Mutations in a minibinder against Csx16

The target is the CRISPR-associated protein Csx16 from Gammaproteobacteria.

Target sequence: MNYLVSRHPGAIAWCQRQSLAIDAILPHLDPALICAGDRVIGTLPLPMVAEVQRRGARYLHLSVSVPSELRGQELSADQLDKLGASLTEYQVHALL

Starting binder sequence: SKEKLEELKRLLKVVLVRPVNPIPGEPAFSLGIAFDGNTSEEIKKKIAEKNPDFVIADNPDEPIDAEEAKKKAFKSEAEALQAFRDFVRDYLQ

Modelled complex:
């Protein structure tokens, strides 16, 4: 399953414009849902990403540099594009 | 001591963050600390001040600051793991 974890309409729309499969859009992730071979797209907390990956899923992080005057605002997909939004695959490993 | 290690585990989690396809020579390996929700503000402040090379999240539900992670990234996994070992050693002393 390919999950998009987000509550932000602009981020959801931006991700949907990308050439990638999205099977479900979730407002938050219950890690019990994750099976090996799943893909998770979002902006998850570090311990959650480590747990997702421990369960055998891949994690794609939505990155964007938001100017301070725009922080806290609901940004459109077009605004996210202009700000250079991207998806980067990370590996997160628990050390402690 | 064993008691101090168990104490540290109750206060926080430490993670290594790396890109799947790192660009050679670019710093890309980040160390993150996610504090437990019960960890006192005094302890969070002391640990954060002593460990400026770590990316700090005040609670386990907070996403990482991607810009901070890039600024604090190590050039290799070995360097990041050494910094982690140094962190644990210094706490246990």
């Amino acid at each position: 399953m390919n999950y998009l974890v987000s509550r932000h309409p602009g981020a959801i729309a931006w991700c949907q414009r990308q050439s990638l499969a999205i099977d479900a859009i979730l407002p938050h992730l219950d890690p019990a849902l994750i099976c090996a071979g799943d893909r998770v797209i979002g902006t998850l907390p570090l311990p959650m990403v480590a747990e997702v990956q421990r369960r055998g899923a891949r994690y794609l992080h939505l990155s964007v540099s938001v100017p301070s005057e725009l922080r806290g605002q609901e940004l459109s997909a077009d605004q996210l594009d202009k700000l250079g939004a991207s998806l980067t695959e990370y590996q997160v490993h628990a050390l402690l | 001591s064993k008691e101090k290690l168990e104490e540290l585990k109750r206060l926080l989690k430490v993670v290594l963050v790396r890109p799947v396809n790192p660009i050679p020579g670019e710093p890309a390996f980040s160390l993150g600390i996610a504090f437990d929700g019960n960890t006192s503000e005094e302890i969070k402040k002391k640990i954060a001040e002593k460990n400026p090379d770590f990316v700090i999240a005040d609670n386990p539900d907070e996403p990482i600051d991607a810009e901070e992670a890039k600024k604090k990234a190590f050039k290799s996994e070995a360097e990041a793991l050494q910094a982690f070992r140094d962190f644990v050693r210094d706490y246990l002393q």

All structures and changes in binding described here are computed predictions, not measurements.

1. The starting binder is the first parent, and its loop residue E62 only grazes target P45. Is a colleague right to expect the E62R mutant to bind more poorly than the parent? Result: No, predicted binding is comparable, and the parent is kept. The arginine makes no lasting contact with the target, which probably explains why reversing the charge matters so little.

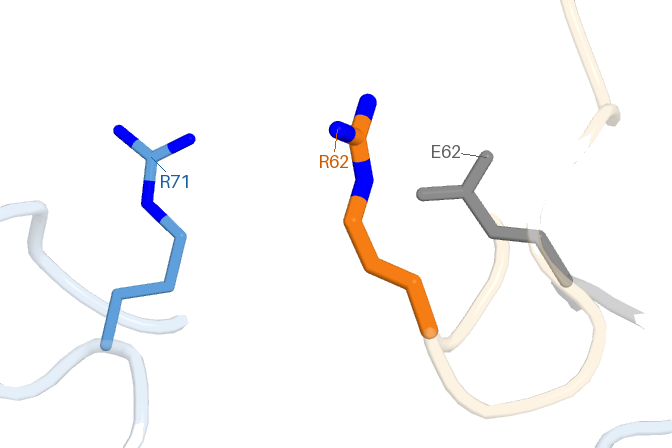
E62R near target R71, with the parent overlaid on the mutant's pose, the old side chain in gray, the new one in orange and the target residue in blue. The close-ups each come from a single predicted structure, whose polar contacts are dashed; only those that persist from model to model count as bonds in the text.

2. V14, in the binder's first strand, forms backbone hydrogen bonds with target L95 and L96 and rests against both leucines. How would you rate V14Y as a change to binding? Result: Very harmful, by prediction, and the mutation is dropped. The mutant cannot be placed on the target with confidence, so there are no new contacts to interpret. Valine is compact and well suited to a strand, and one possibility is that the much larger tyrosine cannot fit without disturbing the pairing of the backbones.

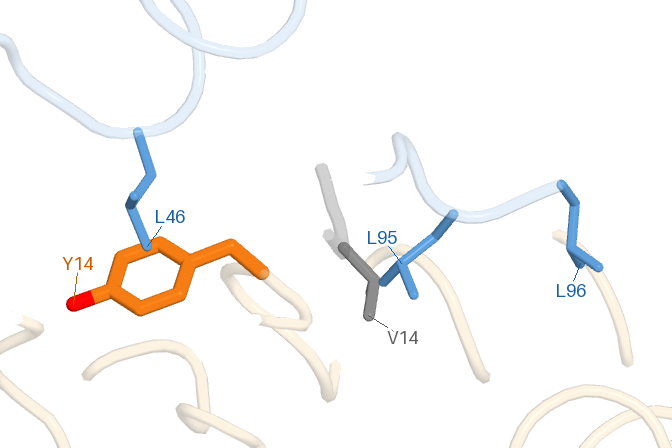
V14Y with target L46, L95 and L96.

3. L31, in the binder's second strand, has only marginal contact with target L95. Is L31K positive, negative or null for affinity? Result: Strongly negative in the prediction, so L31 stays. No reliable bound arrangement emerges for this mutant. The loss of so faint a contact hardly explains the outcome. The leucine may instead support the binder's own hydrophobic packing, where a charged lysine would be costly to bury.

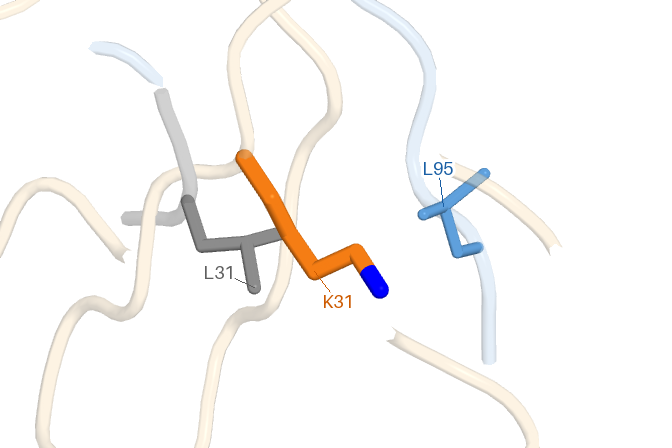
L31K with target L95.

4. Binder P60 lies in a loop and just brushes target P45. Is P60F tolerated without loss of affinity? Result: Yes, with predicted affinity about unchanged, and the parent is retained. The phenylalanine only skims target P45 and P47, while binder R18 stops packing against target Q91. A large hydrophobic ring helps most when it is buried, and this one seems to find little to cover.

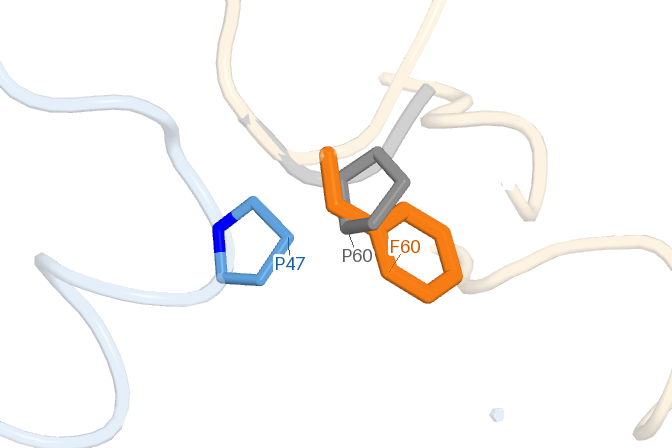
P60F with target P47.

5. P63, in the same binder loop, makes glancing contact with target T43, L44 and P45. Is it correct to say that P63R outperforms the parent in binding? Result: Incorrect; modelled performance is on par, and the proline stays. The arginine lies against target T43 and forms a hydrogen bond to its backbone. That bond may do little more than replace one with water.

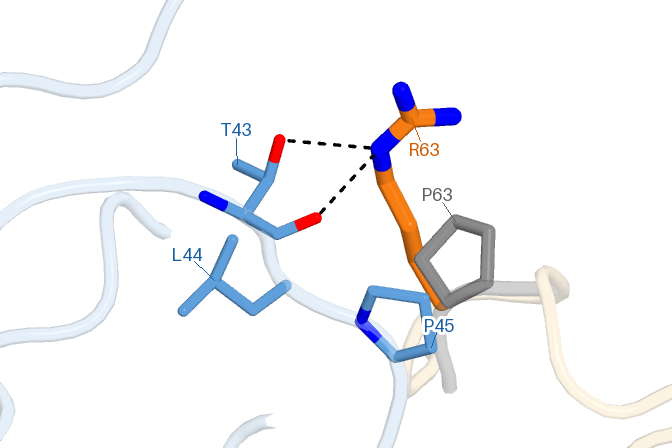
P63R with target T43, L44 and P45.

6. V20, just beyond the binder's first strand, shares a backbone hydrogen bond with target E89 and touches E89, Y90 and Q91. A colleague suspects that V20H weakens binding; do you agree? Result: No, computed binding is comparable, and the parent stands. The histidine keeps the backbone bond and adds hydrogen bonds to target E89 and Q91, but packs against E89 alone. The polar gains plausibly offset the lost packing.

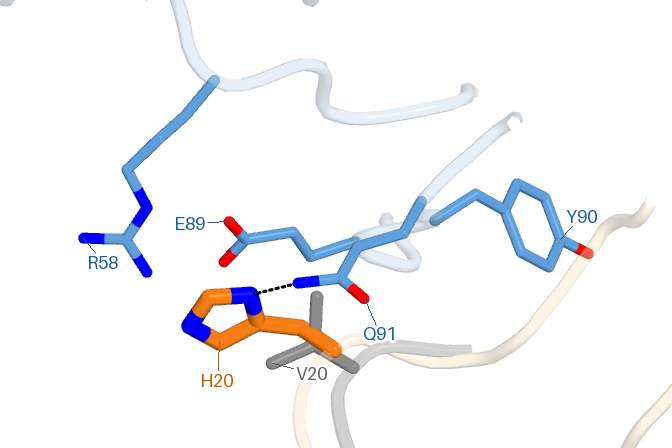
V20H with target R58, E89, Y90 and Q91.

7. V20L puts a longer hydrophobic side chain in place of that same binder valine, which lies along target E89, Y90 and Q91. How would you rate its effect on binding? Result: Most likely neutral, by prediction, so V20 remains. The leucine packs only against target Q91, and the backbone bond to E89 is lost. Elsewhere, binder P60 settles against target P45 and binder D65 forms a salt bridge with target R71. These may compensate, although both mutants at position 20 also fit the simpler idea that this site is permissive.

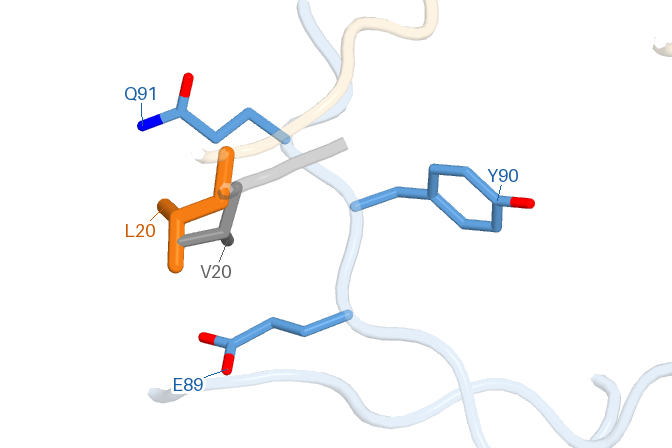
V20L with target E89, Y90 and Q91.

8. F84, in the binder's fourth helix, leans on target L95 and L96. Would you call F84N positive, negative or null for affinity? Result: Null, as modelled, and the parent is unchanged. The smaller, polar asparagine still meets target L95, while binder V88 takes up contact with target L96. Help from this neighbor may be why the aromatic ring can be spared.

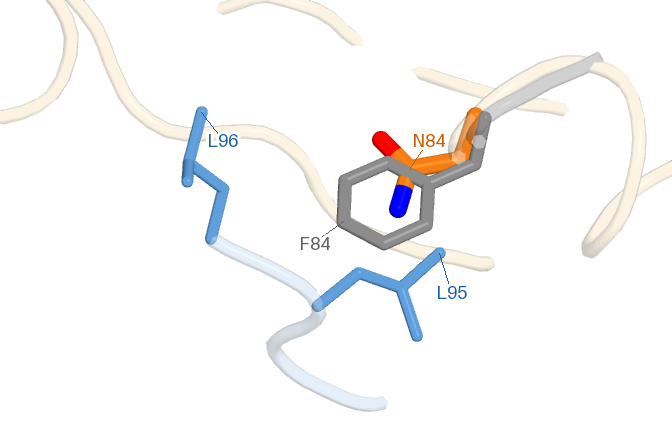
F84N with target L95 and L96.

9. A34, in the binder's second strand, sits against target P47. Can the binder accept A34K without losing affinity? Result: Yes, expected affinity is much the same, though the mutation is not carried forward. The lysine also contacts target P47. Its hydrocarbon stem can presumably stand in for the alanine's methyl group while the charged tip stays in water.

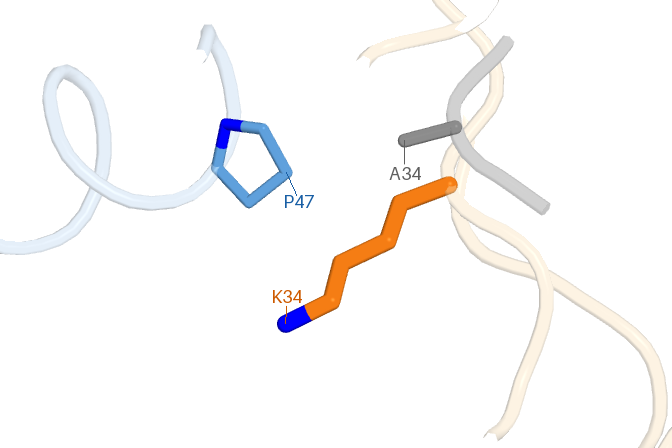
A34K with target P47.

10. P63Q places a neutral amide at the binder proline that lightly touches target T43, L44 and P45. Is it correct that this mutant binds better than the parent? Result: Incorrect; the two are predicted to be about level, and the parent is kept. The glutamine packs against target T43 and hydrogen-bonds to it. As with arginine, a polar contact with this target loop seems to earn too little to matter.

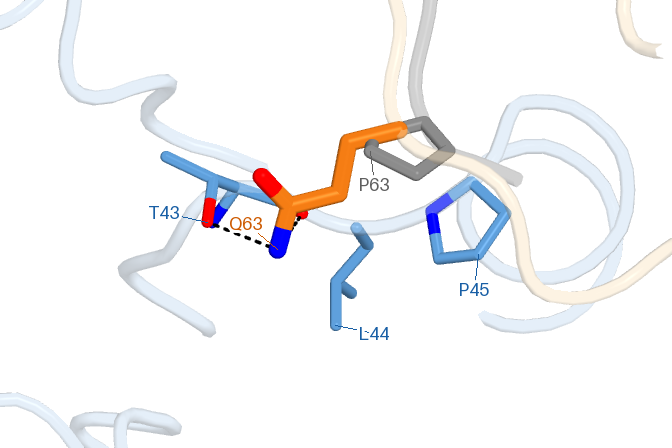
P63Q with target T43, L44 and P45.

11. V15, in the binder's first strand, contacts target L46 and V92. Is it true, as a colleague thinks, that the V15Y mutant binds more poorly than the parent? Result: No, it is predicted to bind far more strongly, and it becomes the parent. The tyrosine keeps both contacts and also reaches target P47, A50, H93 and A94. Its ring probably fills a largely hydrophobic space between the target's helix and strand that valine is too short to span. Adjacent side chains in a strand point to opposite faces, which may explain why the same substitution fares so differently at binder positions 14 and 15.

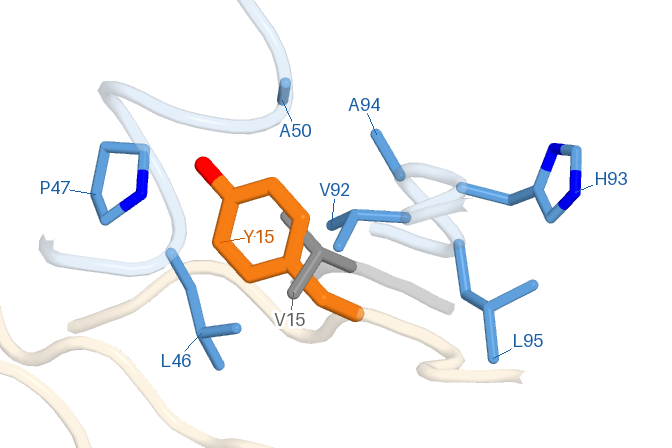
V15Y with target L46, P47, A50, V92, H93, A94 and L95.

12. In the parent carrying V15Y, strand residue R18 shares a backbone hydrogen bond with target Q91 and lies against Q91 and H93. How would you rate R18Y as a change to binding? Result: Beneficial, by prediction, and it joins V15Y in the parent. The tyrosine preserves those contacts and adds a hydrogen bond to target H93. Binder P19 and E67 pick up packing with target Y90 and S65, respectively, while binder L16 loses its packing with target H93. A rigid ring with a polar tip may suit the glutamine and histidine better than a flexible, charged arginine does.

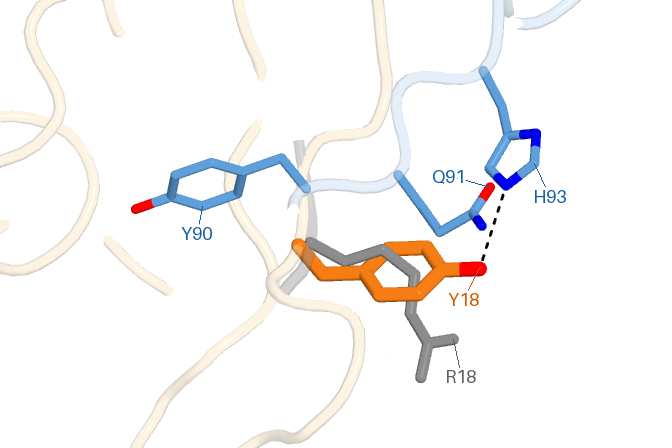
R18Y with target Y90, Q91 and H93.

13. Binder loop residue I64 rests on target L46. Is I64F positive, negative or null for affinity? Result: Positive in the prediction, so the parent now carries I64F too. The phenylalanine packs against target L46, H61 and Y90, and its backbone hydrogen-bonds to target H61 and to the backbone of target L44. Binder A66 also comes into contact with target Y90. The broader ring likely seats the loop against this partly aromatic patch, close enough for the backbone bonds to form.

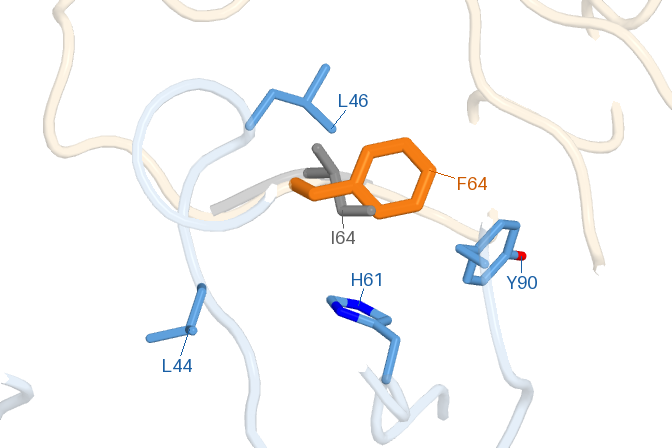
I64F with target L44, L46, H61 and Y90.

14. K9, in the binder's first helix, touches target L96. Is K9W tolerated with no loss of affinity? Result: Yes, computed affinity is essentially unchanged, and the parent keeps its lysine. The tryptophan meets the same target leucine and gains no other partner, so its extra surface apparently goes unused.

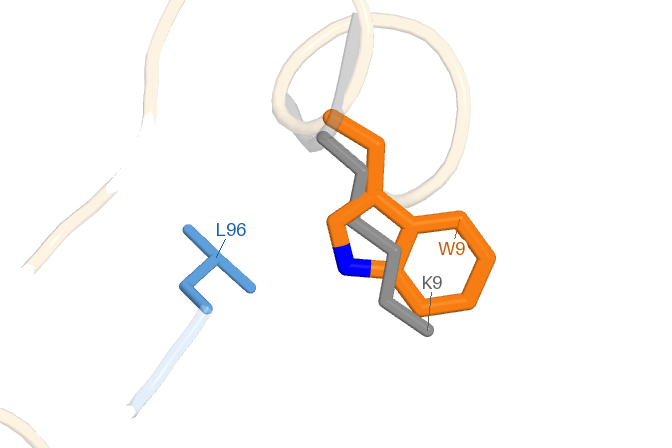
K9W with target L96.

15. In the current parent, strand residue V17 packs among target L46, Y90 and V92. Is it correct to say that V17T outperforms the parent in binding? Result: Incorrect; predicted performance is on par, and V17 stays. The threonine holds on to target L46 and V92 but loses Y90, which binder V20 now contacts. Threonine has nearly the same branched shape as valine, and that may be enough here despite its hydroxyl group.

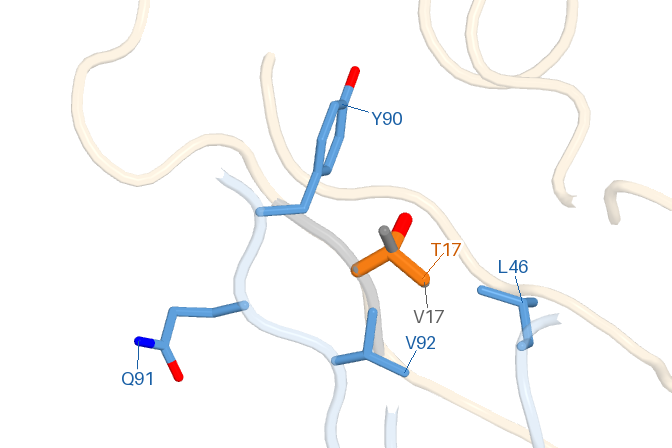
V17T with target L46, Y90, Q91 and V92.

16. L8, in the binder's first helix, lies against target L96. A colleague expects L8G to bind more weakly than the parent; is that so? Result: No, modelled binding is comparable, and the parent is retained. Glycine makes no persistent contact with the target. The leucine's contribution is probably small because binder K9, V14 and F84 also surround target L96.

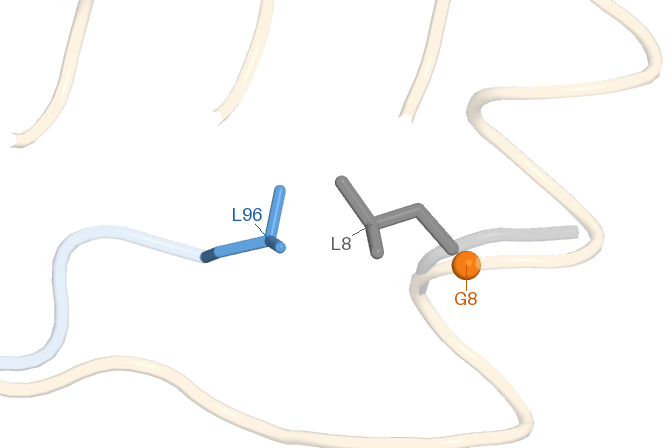
L8G with target L96.

The best design of the series carries V15Y, R18Y and I64F. It is predicted to bind far better than the starting binder, and its interface is modelled with confidence.

Final binder sequence: SKEKLEELKRLLKVYLVYPVNPIPGEPAFSLGIAFDGNTSEEIKKKIAEKNPDFVIADNPDEPFDAEEAKKKAFKSEAEALQAFRDFVRDYLQ

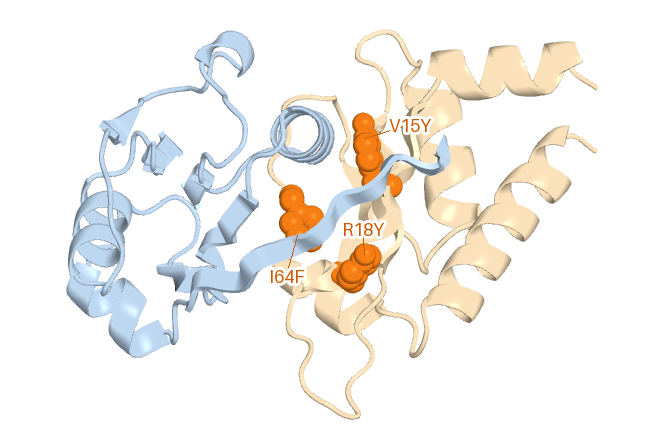
The whole final complex, with the target in pale blue, the binder in pale orange and the side chains from V15Y, R18Y and I64F as orange spheres.

Against Csx16, the predictions favor a binder whose residues 14 to 20 run alongside target E89 to L96, held by backbone hydrogen bonds. On that framework they favor aromatic side chains at particular sites. Tyrosine at binder position 15 gives the largest predicted gain, spanning target L46, P47, A50, V92 and A94. Tyrosine at binder position 18 offers packing against target Q91 and H93 and a hydrogen bond to the histidine. Phenylalanine at binder position 64 ties a loop to target L46, H61 and Y90. At binder position 17, a small branched residue, valine or threonine, serves against target L46 and V92.

The predictions also favor keeping a compact valine at binder position 14 and a hydrophobic leucine at 31, avoiding tyrosine at the former and lysine at the latter. They are largely indifferent to the mutations tried at binder positions 8, 9, 20, 34, 60, 62, 63 and 84. Extra bulk or an added hydrogen bond is therefore not enough in itself: the favored side chains keep their predecessors' contacts and build on them.